Interviewer: How does a nanobody grip a mostly helical patch where greasy side chains sit among glycines and polar groups? That is the problem posed by this site on a bacterial EthD domain-containing protein.

The target sequence is: MATLVALYKHPADPKAFDDYYTSTHAPLAKTLEGLRNYEISTGPVATPAGDSPYRLAAMLDFDSLDALKAALGSPHGQKVVGDLANFAQAGVDLLMFDTKPA

The starting nanobody is: QVQLVESGGGMVQPGGSLRLSCAASGFTISLFFMSWVRRAPGKGPEWVSYIYIVIDDIDYADSVKGRFTISRDNAKNTLYLQMNSLKPEDTALYYCARGDPLDDDEDSIIWGQGTQVTVSS

In silico complex, binder last:
Amino acid sequence: MATLVALYKHPADPKAFDDYYTSTHAPLAKTLEGLRNYEISTGPVATPAGDSPYRLAAMLDFDSLDALKAALGSPHGQKVVGDLANFAQAGVDLLMFDTKPA
Amino acid sequence: QVQLVESGGGMVQPGGSLRLSCAASGFTISLFFMSWVRRAPGKGPEWVSYIYIVIDDIDYADSVKGRFTISRDNAKNTLYLQMNSLKPEDTALYYCARGDPLDDDEDSIIWGQGTQVTVSS
């Protein structure tokens, strides 16, 4: 198993960010080849000290890191990653890793 | 506005080296498939190299493998092409591009103005 985590920084216009993510970005990302599960945070992304620098956390699961990279490397995957430029101007951290049962 | 500005071209003797730069503005290069493409006199565009750092994917045309190195500096939002062991056949106008010229439609690709490389003895 492998996971892609996207941590979106607080945008200048939170309503525009949320609207674009929901109406455009998430529908594109849902069709990534080999995607097994796709979840996003609801409400604030918090730390024990309070607020975090992040507006939204997204978690996307794949069968392997190779499958994740193949999805992102595909023509459709490049469009999904490139779409980040249309709404995530404040920044996004992309993290990807293999997973196993703990 | 999204913009790419190439620099670092010039005249060099065979066996020489040049480093091309491509300064990007209006977007973050580390999120995009970035390419170098060249156009020799009287010829169509030839893909040279790409970098898609999101998945650590880098490749080169066979004609430049081992001689050219693509890289980037995220802090400067700049793409590079280090060109070593230059040959007369490398003489061309070199373009930086956002997008994959082989797989993307032409309207989605963002091009710079190009920088001239001339290799002559």

Designer: The structures and binding outcomes here are all predictions, with no affinity measurements behind them. Numbering is sequential along each chain, not by an antibody scheme. In the binder's CDR1 loop, L31 rests against target L84, F32 against G82 and A85, and F33 against Q78. In CDR2, Y52 hydrogen-bonds to the backbone of target L72 and lies against G73 and Q78, while the binder's I55 meets target K69 and L72.

Interviewer: Is this binder improved by L31I with Y52V?

Designer: It appears not; predicted binding is far worse. The mutant has no reliable placement on the target, so its contacts can't be read. Valine lacks the ring and hydroxyl that Y52 offers around target L72, and isoleucine changes the shape facing L84. Either could be responsible.

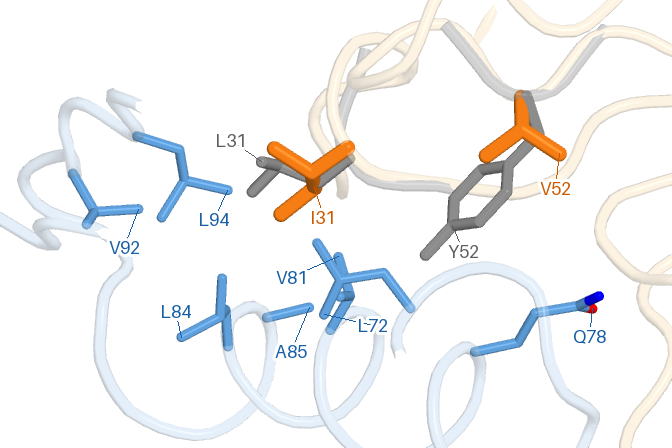
L31I and Y52V laid onto the earlier pose near target L72, Q78 and L84, with old side chains gray, new ones orange and target residues blue. Dashes in these pictures mark polar contacts in a single prediction; the discussion ignores those that don't recur across predictions.

Interviewer: Does F32R with Y52E reduce the binder's affinity?

Designer: Yes, predicted affinity falls sharply, and no convincing bound arrangement emerges. The rings that covered target G82 and G73 both become charged side chains. Glycine leaves the helix backbone open for a ring to lie against, and charges probably suit such surfaces poorly.

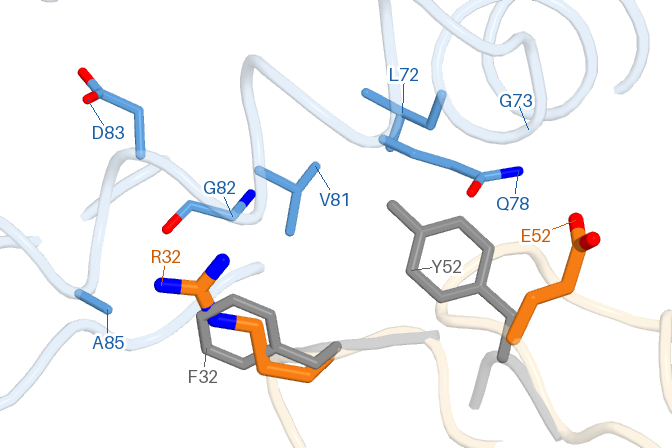
F32R and Y52E laid onto the earlier pose, near target L72, G73, Q78, G82 and A85.

Interviewer: Do F33V and L102R make this a weaker binder?

Designer: No, a stronger one by prediction, and this mutant becomes the running best. V33 touches target Q78 just as phenylalanine did, so that contact needs no ring. Position 102, in CDR3, has no lasting target contact before or after. The contacts don't explain the gain, and neither substitution can take the credit alone.

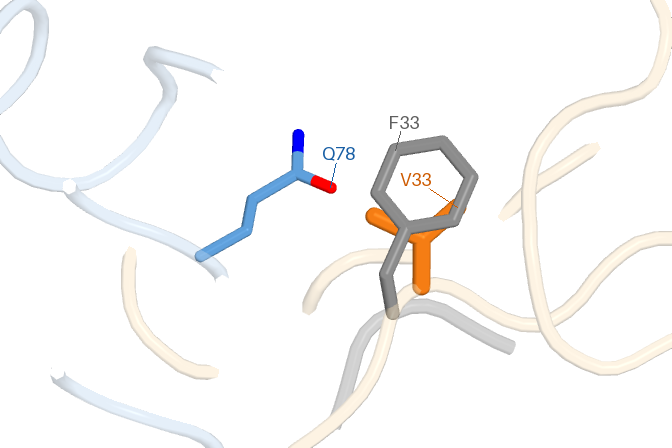
F33V beside target Q78.

Interviewer: What happens to binding if we go with V54Y?

Designer: Modelled binding gets weaker. In the running best, V54 in CDR2 sits against target V81; tyrosine instead reaches M96 on a strand, and the binder shifts. Its Y52 loses the hydrogen bond to target L72 and the contact with Q78, and its L31 leaves target L84. New contacts form, including a backbone hydrogen bond from binder V33 to target Q78, but apparently don't compensate. The ring may be too bulky for the original fit.

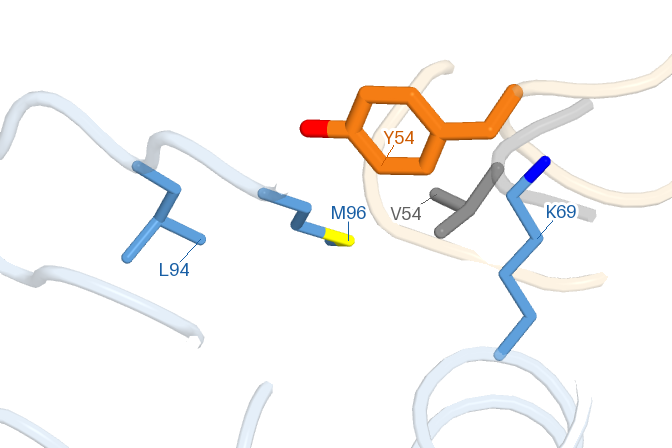
V54Y near target K69, L94 and M96, with the old binder laid onto the new pose.

Interviewer: Is the binder improved by F32I plus I55D?

Designer: It appears not; computed binding worsens greatly, with no dependable pose. F32I removes the flat ring from target G82. Aspartate at 55 might seem a partner for target K69, but it gives up the hydrocarbon that lay against both K69 and L72. Lost nonpolar packing at either position is a plausible cause.

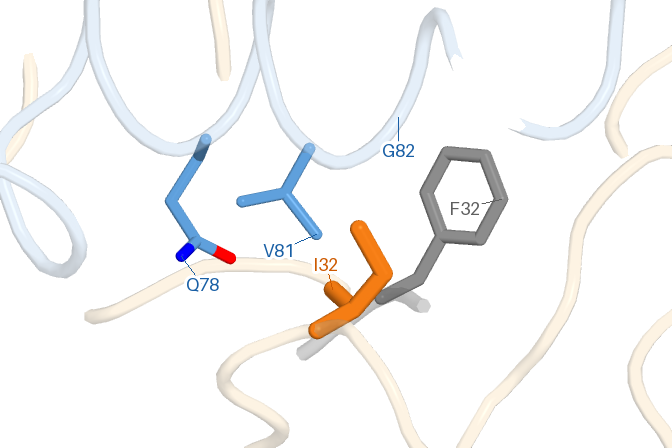
F32I near target Q78, V81 and G82.

Interviewer: Does L31F with Y52R reduce affinity?

Designer: Yes, predicted affinity drops steeply, and where the mutant sits is uncertain. In the running best, L31 nestles among target V81, L84 and A85, where phenylalanine may be awkward. Arginine meanwhile replaces the ring over target G73 with a flexible, charged chain. This pair can't separate the effects.

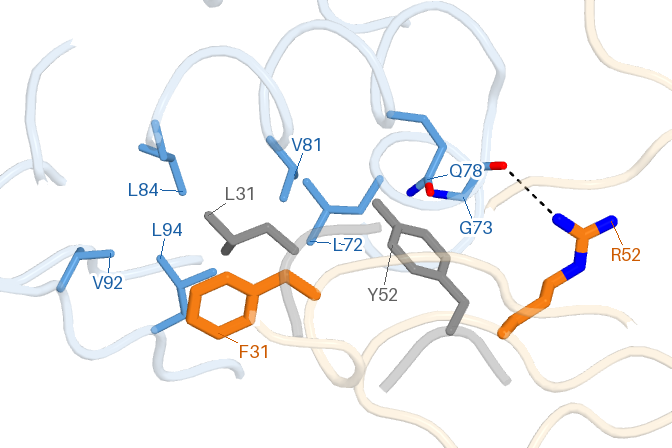
L31F and Y52R near target L72, G73, Q78, V81 and L84.

Interviewer: Do V33R and E106R make it a weaker binder?

Designer: Yes, it is predicted to be weaker. R33 keeps the contact with target Q78 and even adds a hydrogen bond to it, while position 106 in CDR3 has no persistent contact in either form. The contacts don't account for the loss, though a new hydrogen bond need not help, since both partners give up bonds to water.

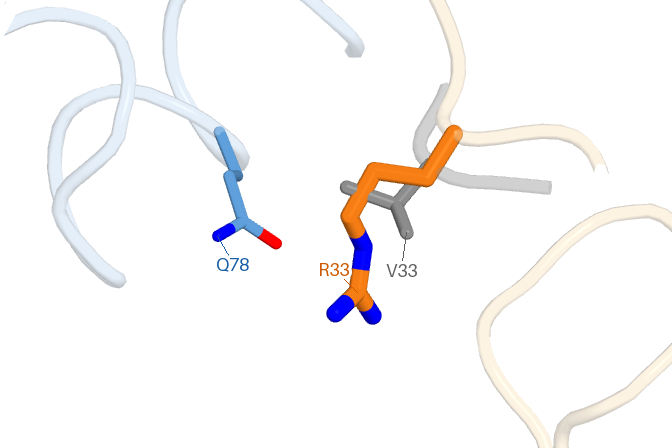
V33R beside target Q78.

Interviewer: What happens if we go with F32Y and V33T?

Designer: Expected binding gets much weaker, and the mutant finds no trustworthy pose. Both substitutions look conservative, but each brings a hydroxyl to a nonpolar side chain, one facing target G82 and the other Q78. Burying either without a partner could be costly.

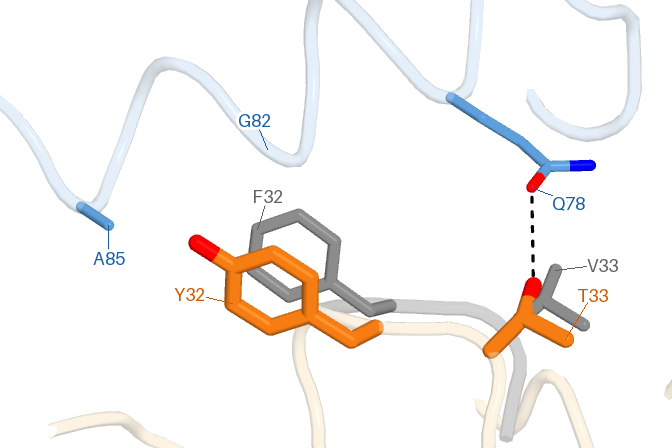
F32Y and V33T near target Q78, G82 and A85.

Interviewer: Is the binder improved by S30I and S108E?

Designer: It appears so; predicted binding improves, and both join F33V and L102R in the running best. Neither position 30 in CDR1 nor 108 in CDR3 holds a consistent target contact, before or after. An indirect effect on the loops is possible, but the contacts offer no explanation.

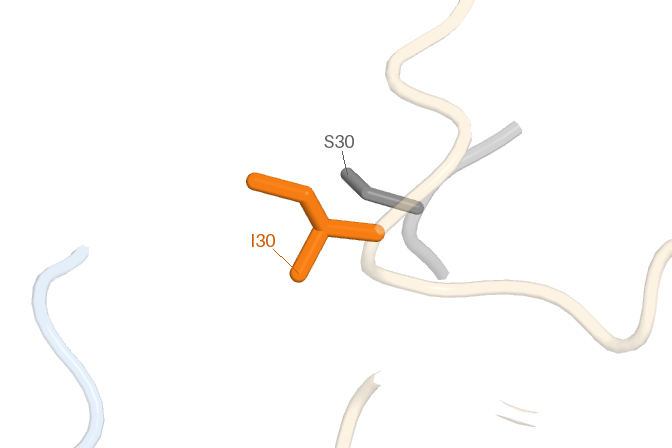
S30I, with no target residue close enough to be drawn.

Interviewer: Does Y52K reduce the binder's affinity?

Designer: Yes, computed affinity decreases greatly. Lysine still touches target Q78, but hydrogen-bonds to the backbone of G73 instead of L72, and the binder moves. Its I53 gains contacts with target Q78 and V81, while in CDR1, L31 loses target V81, F32 loses G82 and V33 loses Q78. As a lone substitution, this suggests that tyrosine helps position the whole interface.

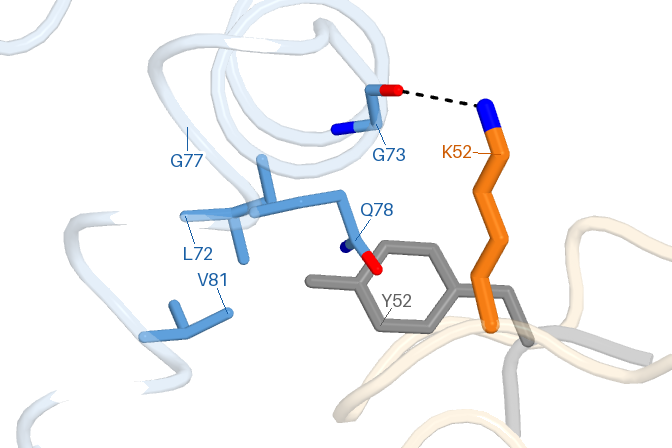
Y52K near target L72, G73, G77, Q78 and V81.

Interviewer: Does T28S make this a weaker binder?

Designer: No, a stronger one in the predictions, so the running best takes on S28. The substitution removes a methyl group in CDR1. Neither threonine nor serine stays in touch with the target, leaving the gain unexplained.

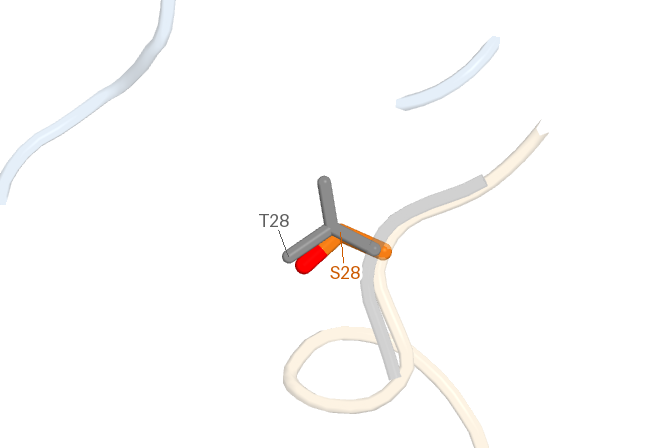
T28S, with no target residue near enough to show.

Interviewer: What happens to binding with L31T and D105F?

Designer: Nothing really; predicted binding is roughly unchanged, so neither is kept. T31 retains target V81 but loses L84 and A85. In CDR3, D105 only grazed target P75 and K79, whereas phenylalanine settles against P75 and Q78. A gain there may offset a loss at 31, or both may matter little.

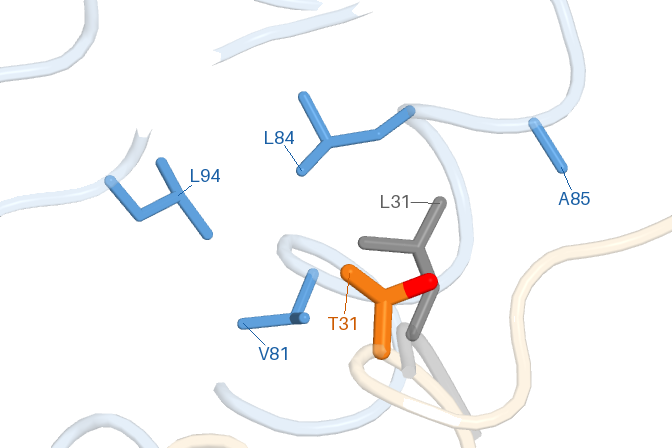
L31T near target V81, L84, A85 and L94.

Interviewer: Is the binder improved by L31M with F32N?

Designer: It appears not; modelled binding is far worse. M31 keeps target V81 and L84 and trades A85 for L94. N32, however, gives up the ring's contacts with target G82 and A85 and makes no stable replacement. That makes the small, polar asparagine the likelier cause, although it isn't tested alone.

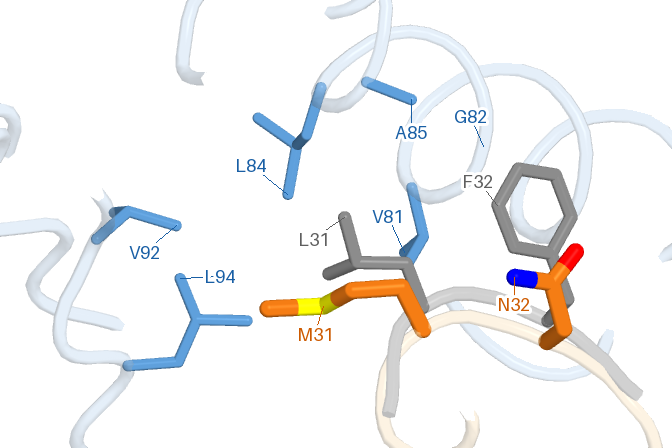
L31M and F32N near target V81, G82, L84, A85 and L94.

Interviewer: Does V33N with Y52F reduce affinity?

Designer: Yes, predicted affinity falls a long way. N33 stays against target Q78 and adds a hydrogen bond to it. F52 still covers target G73 and Q78 and also meets V81, but without the hydroxyl, the bond to the L72 backbone is gone. I suspect a ring alone is insufficient, though asparagine may share the blame.

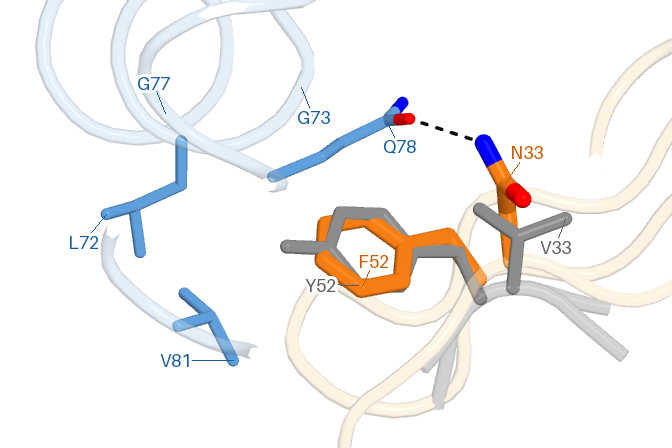
V33N and Y52F near target L72, G73, Q78 and V81.

Interviewer: Does Y52R by itself make this a weaker binder?

Designer: Yes, far weaker by prediction, with no credible docked position. Here the binder's L31 is intact, so arginine is enough to do the damage. Like lysine, it can donate hydrogen bonds, but it presumably can't reproduce tyrosine's rigid fit across target L72, G73 and Q78.

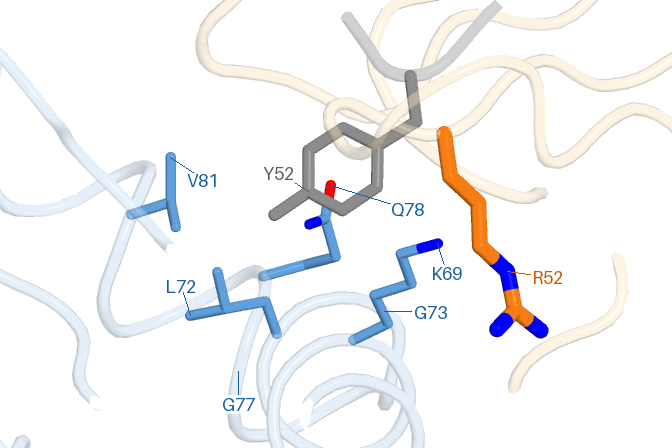
Y52R near target K69, L72, G73 and Q78.

Interviewer: What happens if we go with L31N and I55Y?

Designer: Computed binding gets much weaker, and the mutant can't be placed with confidence. Asparagine puts a polar amide where leucine met target V81, L84 and A85, and tyrosine puts a large ring where isoleucine met K69 and L72. The trouble could be polarity, bulk or both.

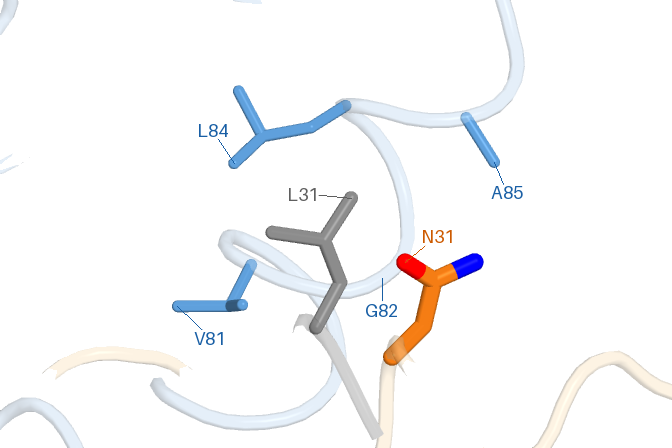
L31N near target V81, G82, L84 and A85.

Interviewer: Which design comes out best overall?

Designer: The one carrying T28S, S30I, F33V, L102R and S108E. It is predicted to bind far better than the start, with moderate confidence in the modelled interface. Of the substituted residues, only V33 is in steady contact with the target.

Its sequence is: QVQLVESGGGMVQPGGSLRLSCAASGFSIILFVMSWVRRAPGKGPEWVSYIYIVIDDIDYADSVKGRFTISRDNAKNTLYLQMNSLKPEDTALYYCARGDPRDDDEDEIIWGQGTQVTVSS

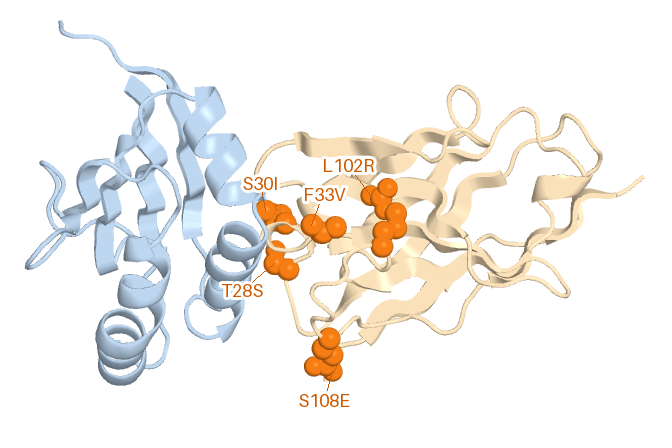
The whole final complex, with the target pale blue, the binder pale orange and side chains that differ from the start as orange spheres.

Interviewer: So what does this target want from a binder?

Designer: Most clearly, the predictions favor tyrosine at binder position 52, its ring against target G73 and Q78 and its hydroxyl available to the L72 backbone. Every mutant replacing it fares far worse. Around it they favor nonpolar side chains: leucine at 31 for target V81, L84 and A85, phenylalanine at 32 for G82 and A85, valine at 33 for Q78, valine at 54 for V81, and isoleucine at 55 for K69 and L72. The evidence at 31, 32, 33 and 55 comes from paired substitutions, so it is less certain, and threonine at 31 is tolerated alongside D105F.

The predictions argue against a charge at 52 or a bulky ring at 54 and, more tentatively, against losing F32 or putting polar groups at 33 and 55. They favor preserving this compact, largely hydrophobic face while varying loop positions outside it, where even removing a methyl group can improve predicted binding.